The surface this nanobody is modelled to cover spans helices, strands and connecting loops of a transcriptional regulator from Mammaliicoccus sciuri, a protein with a SarA/SarZ/Rot-like helix-turn-helix domain.

The target sequence is: MKVEEFIEYELHRKIFLTPIKDNYQLTRDELLLLGIFQKFDYINEVYLTDFIYLANKYQLHYTKPLKSLASKNFFKKKRLIEDERTVILYDINYRKINDIFNHINSEIFN

The starting nanobody is: QVQLVESGGGLVQAGGSLRLSCAASGSISLDYTVGWYRQAPGKQRELVAAIDIFDDAVYADSVKGRFTLSRDNAKNTVYLQMNSLKPEDTAVYYCNVHDYPDYWGQGTQVTVSS

Predicted starting complex, target first:
């Protein structure tokens, strides 16, 4: 990416984010975390530690948006019986994520 | 250079209370899953309590109702409030951040006299 492409993207950021919030009730941070879910190659169970590791690699804020996405039924959480420290994100609603991204591509970015 | 530092251990009579603290040094945040383990002499290390980023906590059956985990984000510290202490709670208590790899503290001694 050249710096001019980055600047053009940043200048238009609110134009993209406003309709996303209005139509899907998603903040920028929540949208970015949905993108992180897709980086797991549609695996239905993701270790929370692996998710956080990847989010930290991109320097993302994740605590509040993960709680919010859980309340919006994008995924469920469970603990391992053999190790109750271990949290797994499961029943990840990839169909809902993909439908939202497809609508954003066709209606906002087209 | 990330270190977890436990504090608040000591000698207490049965029925008493202690509050253990776990603070991270360096750049790591304690908003991960944080757990407390304990190990008595001659026994395996066992989970006492853990709290995740959703603020959901789990407790070993032996401590439910007596121990409470809490998180203070302003201080980057996790606390274990230990009430109604029993001699069987005597152990070295370790803080753990469940990450890859796991981070462990050096431990703090809790001794409960009858």
């Amino acid at each position: 990416m050249k710096v001019e492409e980055f600047i053009e993207y940043e200048l238009h950021r609110k134009i993209f984010l406003t309709p996303i919030k209005d139509n899907y009730q998603l903040t920028r941070d929540e949208l970015l975390l949905l993108g992180i879910f897709q980086k797991f190659d549609y695996i239905n169970e993701v270790y929370l530690t692996d998710f956080i590791y990847l989010a930290n690699k991109y320097q993302l804020h994740y605590t509040k948006p993960l709680k919010s996405l859980a309340s919006k039924n994008f995924f469920k959480k469970k603990r391992l019986i053999e190790d109750e420290r271990t949290v797994i994100l499961y029943d990840i609603n990839y169909r809902k994520i993909n439908d939202i991204f497809n609508h954003i591509n066709s209606e906002i970015f087209n | 250079q990330v270190q977890l530092v436990e504090s608040g251990g000591g000698l207490v009579q049965a029925g008493g209370s202690l509050r253990l603290s776990c603070a991270a040094s360096g750049s790591i945040s304690l908003d991960y899953t944080v757990g407390w383990y304990r190990q008595a002499p001659g026994k395996q290390r066992e989970l006492v309590a853990a709290i995740d980023i959703f603020d959901d906590a789990v407790y070993a059956d032996s401590v439910k109702g007596r121990f409470t985990l809490s998180r203070d984000n302003a201080k980057n510290t996790v606390y274990l409030q230990m009430n109604s202490l029993k001699p069987e709670d005597t152990a070295v208590y370790y803080c753990n951040v469940h990450d890859y790899p796991d981070y462990w503290g050096q431990g703090t001694q809790v001794t409960v006299s009858s």

Residues are numbered sequentially along each chain, not by an antibody scheme. All structures here are computer models, and every effect on binding is predicted from them rather than measured. Each round edits the best design so far, called the reference, and is compared with it.

Round 1 changes the binder's Phe54 to Thr in CDR2. The starting design has no reliable pose, so the phenylalanine has no known partners. Introduce this edit and what you get is a predicted decline in binding. The variant is no easier to place, leaving no contacts to explain the loss of affinity in the model. Phe54 stays.

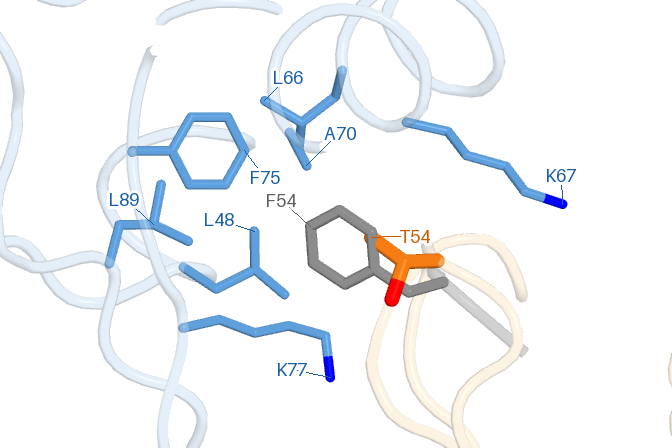
Phe54 to Thr near the target's Leu66, Phe75 and Leu89, with the old side chain gray, the new one orange and target residues blue. These views use one predicted model apiece and draw its polar contacts as dashes; the text counts only contacts that most of the models share.

Round 2 changes Tyr32 to Glu in CDR1, where the tyrosine likewise has no assignable contacts. The mutant is expected to bind the target less avidly than the reference. Its pose remains uncertain, so the models do not reveal what counts against the acid.

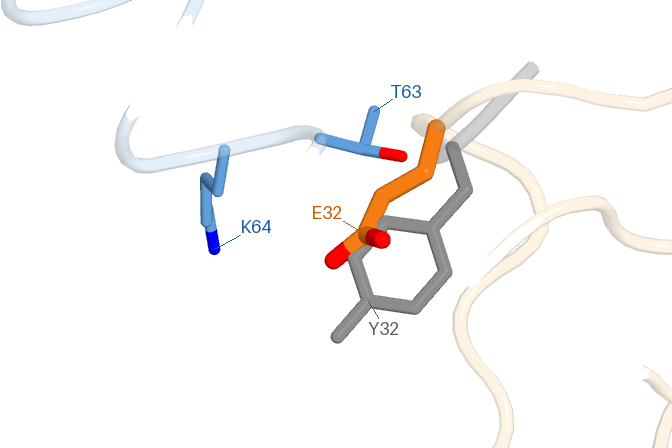
Tyr32 to Glu near the target's Thr63 and Lys64, with the old binder laid onto the new pose.

Round 3 gives the same position the opposite charge. Tyr32 to Arg: a better binder, by prediction. A credible pose emerges, with Arg32 resting against the target's Ile52 and hydrogen bonding to its Tyr62. Arginine's hydrocarbon stem and polar tip probably let it serve both neighbors at once. This design becomes the reference.

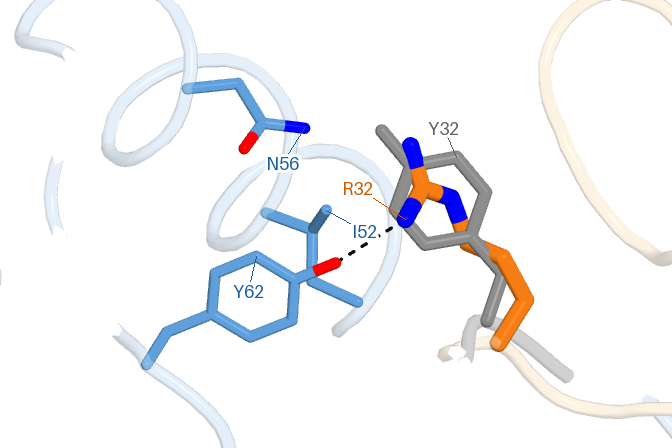
Tyr32 to Arg beside the target's Ile52, Asn56 and Tyr62.

Round 4 changes Asp52 to Arg in CDR2. The aspartate forms salt bridges with the target's Lys77 and Arg79 and lies against the latter. The variant is predicted to lose much of its affinity. It no longer docks reliably, probably because a bulky positive group now faces two positive ones. Asp52 is kept.

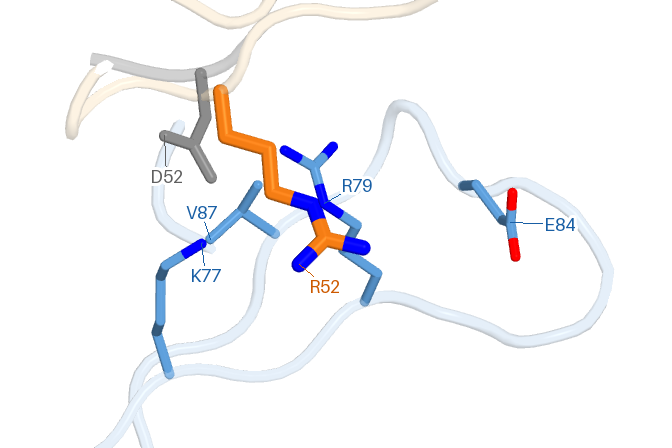
Asp52 to Arg near the target's Lys77 and Arg79, with the variant laid onto the earlier pose.

Round 5 pairs Asp31 to His with Arg32 to Leu. Asp31 nestles against the target's Tyr62 and Thr63, making a backbone hydrogen bond with the first and another hydrogen bond with the second, while Arg32 engages Ile52 and Tyr62. Make both edits and modelled binding declines. His31 only grazes Thr63, and Leu32 keeps the Ile52 contact without bonding to Tyr62. The lost hydrogen bonds are a likely cause, though the blame cannot be divided between the edits. Neither is kept.

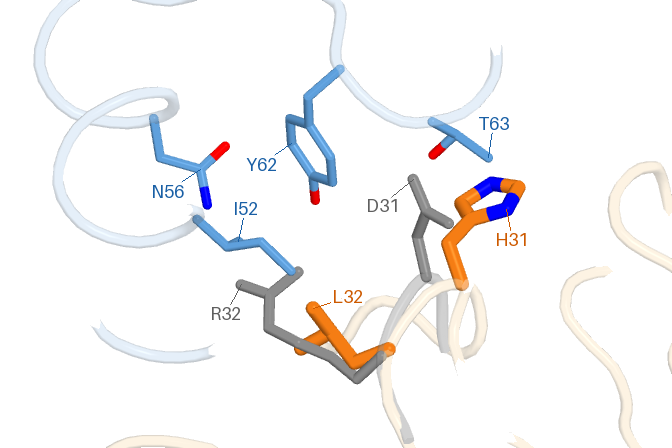
Asp31 to His and Arg32 to Leu beside the target's Ile52, Tyr62 and Thr63.

Round 6 changes Arg32 to Ser alone, replacing the side chain that reaches the target's Ile52 and Tyr62. The mutant should, by the model, bind far less avidly than the reference. Its pose becomes unreliable. Serine can hydrogen bond but is presumably too short to span these partners, so Arg32 stays.

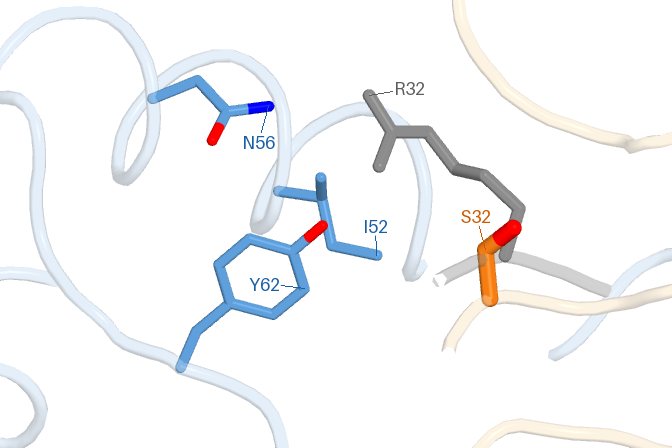
Arg32 to Ser near the target's Ile52, Asn56 and Tyr62.

Round 7 moves to CDR3, where Tyr100 makes no consistent contact with the target. Tyr100 to Gln: a better predicted binder. Gln100 lies against the target's Thr49 and hydrogen bonds to both Thr49 and Asp50. A flexible amide, able to donate and accept hydrogen bonds, may settle more readily than a rigid ring against this polar stretch of helix. Gln100 joins Arg32 in the reference.

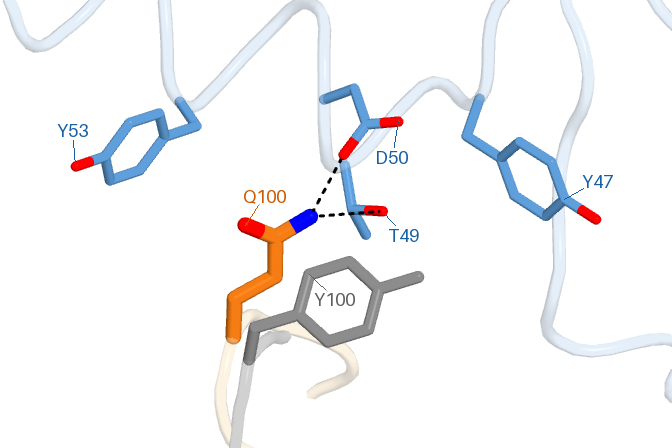
Tyr100 to Gln near the target's Thr49, Asp50 and Tyr53.

Round 8 combines Ala50 to Pro with Val58 to Trp, both in CDR2. The alanine just brushes the target's Arg79, and the valine packs against it. The variant is predicted to gain substantial affinity. Pro50 meets the target's Arg85, while Trp58 covers both Arg79 and Glu84. The binder's framework residue Leu47 also reaches Glu84, although its Asn96 loses a hydrogen bond to Arg85. The larger side chains probably fill space against the stems of these charged residues, but neither edit can be credited alone. Both enter the reference.

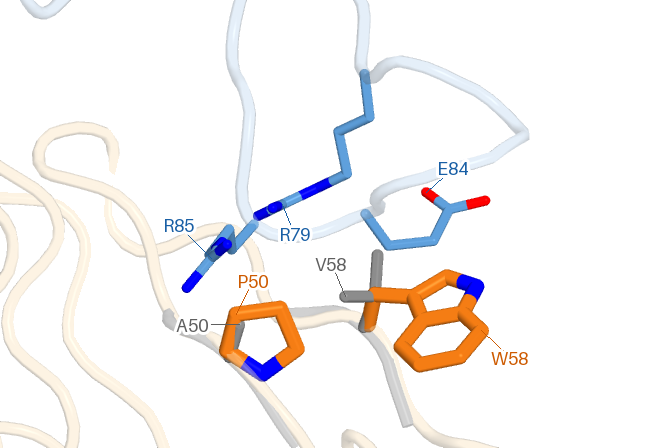
Ala50 to Pro and Val58 to Trp beside the target's Arg79, Glu84 and Arg85.

Round 9 applies Trp58 to Val and Gln100 to Tyr together. Trp58 covers the target's Arg79 and Glu84, and Gln100 bonds to its Thr49 and Asp50. Restore the two original residues and what you get is a steep predicted decline. Val58 touches only Arg79, and the binder's Phe54 leaves the target's Leu89, though Asn96 regains its bond. Tyr100 now hydrogen bonds to the same partners as glutamine, so those bonds alone cannot explain glutamine's earlier advantage. Lost packing may matter here, but the edits are not separated. The reference stands.

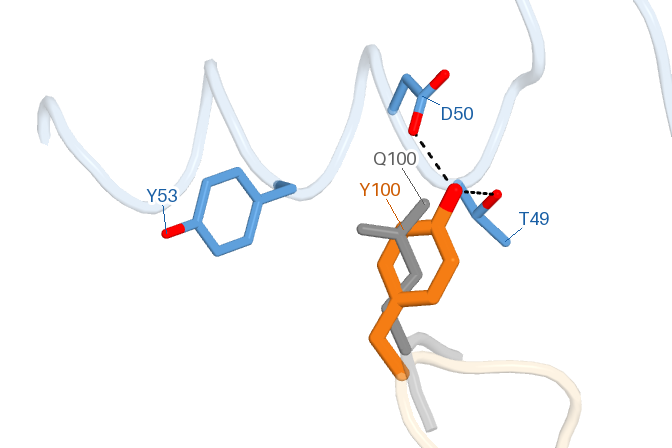
Gln100 to Tyr near the target's Thr49, Asp50 and Tyr53.

Round 10 pairs Arg32 to Met with Asp52 to Glu. Arg32 engages the target's Ile52 and Tyr62, while Asp52 bridges Lys77 and Arg79 and now also touches Val87. The mutant is expected to bind far less avidly than the reference. Met32 keeps only Ile52, and Glu52 keeps Lys77 and Val87 but misses Arg79. The binder's Asp31, Leu47 and Asp56 also lose contacts, while His98 gains a hydrogen bond to the target's Arg85. Preserving length at one site and charge at the other seems insufficient, though either edit could dominate. Both are discarded.

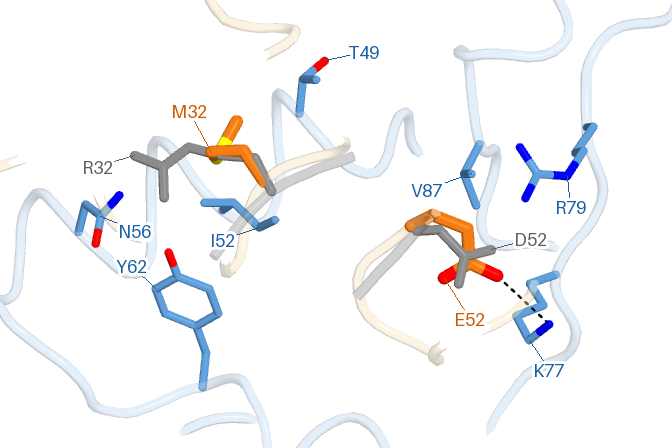
Arg32 to Met and Asp52 to Glu among the target's Ile52, Tyr62, Lys77 and Arg79.

Round 11 concerns Asp99 in CDR3, which only skims the target's Thr49. Asp99 to Leu: a much worse binder in the model. Leu99 makes slight contact with Thr49 and Ile52. Elsewhere the binder gains contacts with the target's Leu66 and Arg85, but Asp31 loses Tyr62 and Arg32 no longer leans on Ile52. The cost may lie in this disturbance of CDR1, and Asp99 remains.

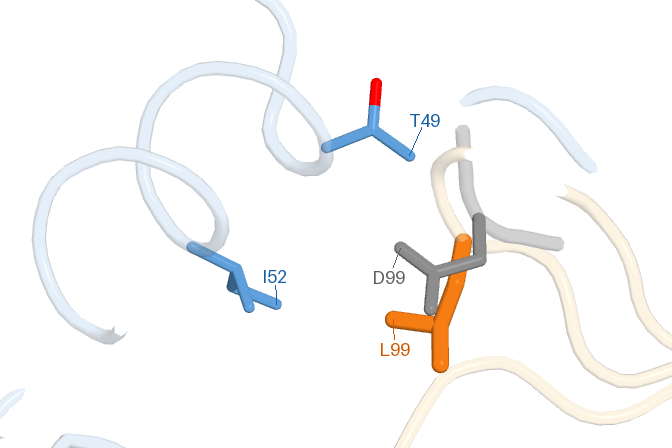
Asp99 to Leu near the target's Thr49 and Ile52.

Round 12 changes Asn96 to Asp, at a CDR3 position in marginal contact with the target's Arg85. The variant is predicted to lose a great deal of affinity. No salt bridge appears, and Asp96 has no stable partner on the target. The binder's His98 and Gln100 give up contacts with the target's Thr49 and Leu47 leaves Glu84, although Asp99 and Pro50 move against those respective residues. An unpaired charge may be unsettling the loop. Asn96 stays.

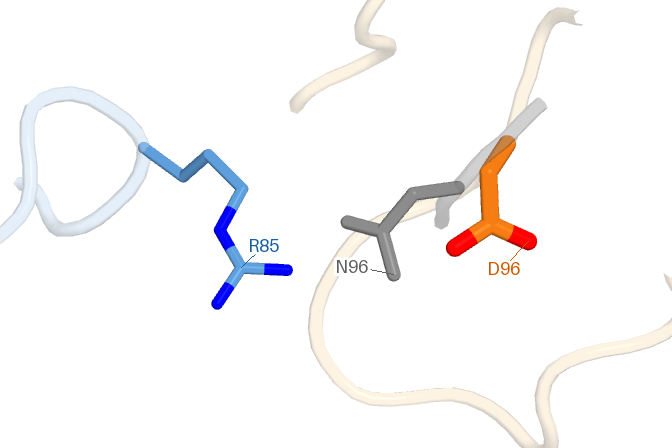
Asn96 to Asp near the target's Arg85.

Round 13 changes Ser29 to Ile in CDR1, where the serine lightly touches the target's Tyr62. Introduce this edit and there is no appreciable shift in predicted binding. Ile29 finds no lasting contact, and the binder's Ile53 slips off Tyr62 without evident cost. Position 29 seems too peripheral to benefit from added bulk, and the reference is unchanged.

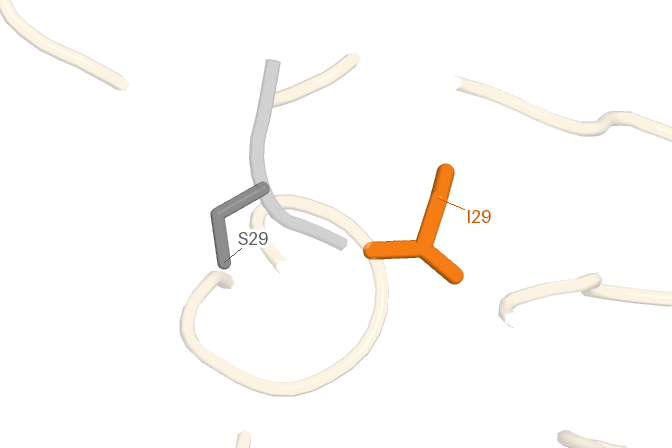
Ser29 to Ile, with the old binder laid onto the new pose and no target residue close enough to draw.

Round 14 changes the same Ser29 to Asn. The mutant is expected to bind about as well as the reference. Asn29 grazes the target's Tyr62 just as serine does, which again suggests a tolerant position at the rim. Ser29 is retained.

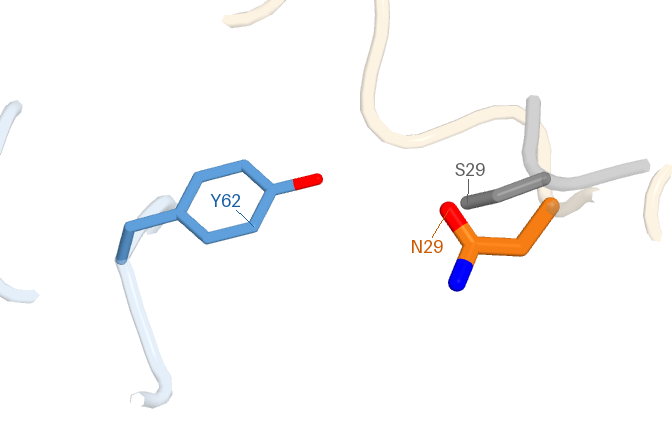
Ser29 to Asn near the target's Tyr62.

Round 15 returns to Asp99 and its glancing contact with the target's Thr49. Asp99 to Glu: a worse predicted binder. Glu99 touches Thr49 just as lightly, so the contacts do not explain the result. Since both leucine and glutamate fall short, the compact aspartate may suit the shape of the loop, and it stays.

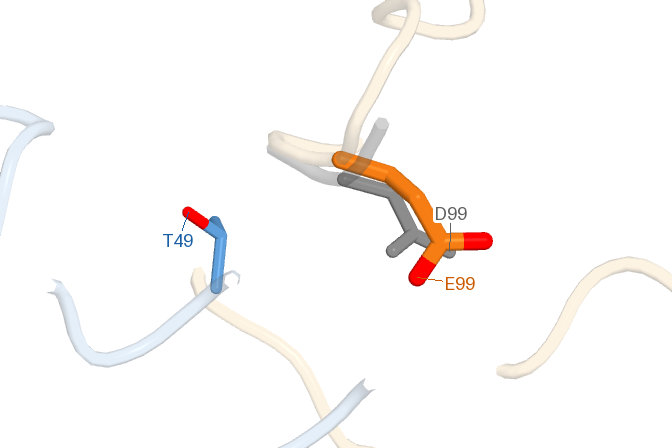
Asp99 to Glu near the target's Thr49.

Round 16 changes Trp58 to Arg, replacing the ring that covers the target's Arg79 and Glu84. The variant is predicted to lose affinity. Arg58 still lies against Arg79 and forms a salt bridge with Glu84, while the binder's Pro50 and Asn96 gain contacts. However, its positive charge sits close to the target's Lys77 and Arg79. That repulsion, with the loss of the broad ring, probably outweighs the gains. Trp58 is kept.

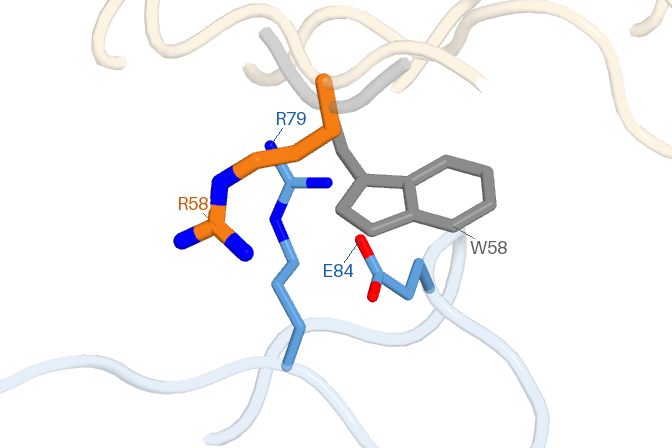
Trp58 to Arg beside the target's Arg79 and Glu84.

Round 17 changes Thr33 to Ile in CDR1, where the threonine rests on the target's Arg85. Make this edit and what you get is a decline in computed binding. Ile33 packs instead against the target's Leu48 and Val87, and the binder's Gln100 loses its hold on Thr49. The new hydrophobic contacts apparently do not repay those surrendered, so Thr33 stays.

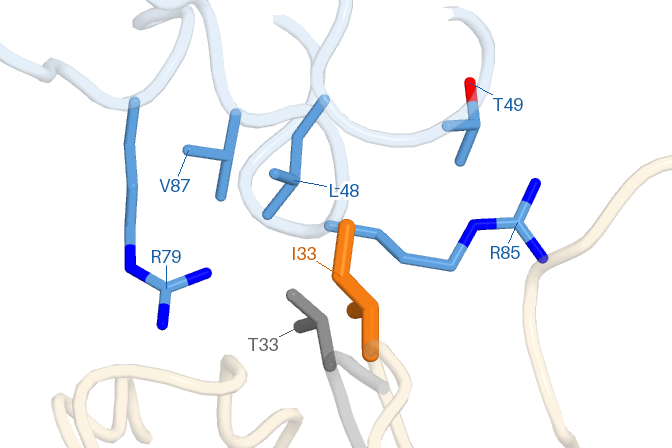
Thr33 to Ile among the target's Leu48, Thr49, Arg85 and Val87.

The best design overall is the one from round 8, carrying Tyr32 to Arg, Ala50 to Pro, Val58 to Trp and Tyr100 to Gln. It is predicted to bind far better than the start, with moderate confidence in its modelled interface.

Its sequence is: QVQLVESGGGLVQAGGSLRLSCAASGSISLDRTVGWYRQAPGKQRELVAPIDIFDDAWYADSVKGRFTLSRDNAKNTVYLQMNSLKPEDTAVYYCNVHDQPDYWGQGTQVTVSS

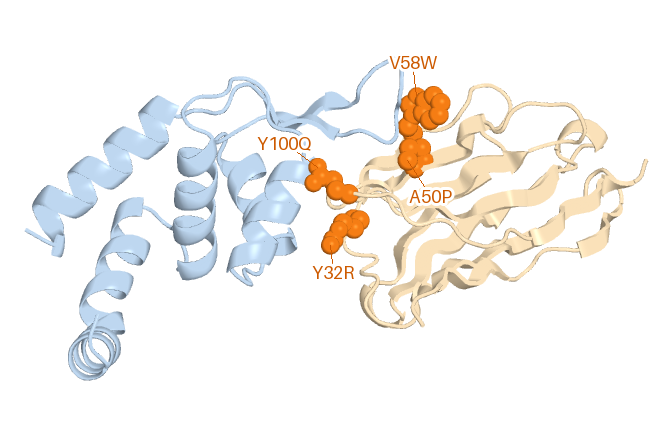
The final complex, with the target pale blue, the binder pale orange and side chains that differ from the start as orange spheres.

The predictions favor a binder that answers the target's positive charges with acids and covers the surface between them. In CDR2, Asp52 pairs with the target's Lys77 and Arg79, Asp56 with Lys77, and Asp55 with Lys67. Ile53 and Phe54 supply hydrophobic bulk, the latter against the target's Leu66, Phe75 and Leu89, while the broad, neutral Trp58 covers Arg79 and Glu84. The target's Arg85 is surrounded by the binder's Thr33, Tyr37, Pro50, His98 and Asp102. Of these CDR2 and Arg85 contacts, several were never tested by an edit and rest on the pose alone.

Along the helices, the models prefer side chains that both pack and hydrogen bond: Asp31 at the target's Tyr62 and Thr63, the long Arg32 at Ile52 and Tyr62, and Gln100 at Thr49 and Asp50. Binder position 29 tolerates both substitutes tried. The predictions argue against positive charge at binder positions 52 and 58, a short or acidic residue at 32, isoleucine at 33, an acid at 96, and anything larger among the residues tried in place of Asp99.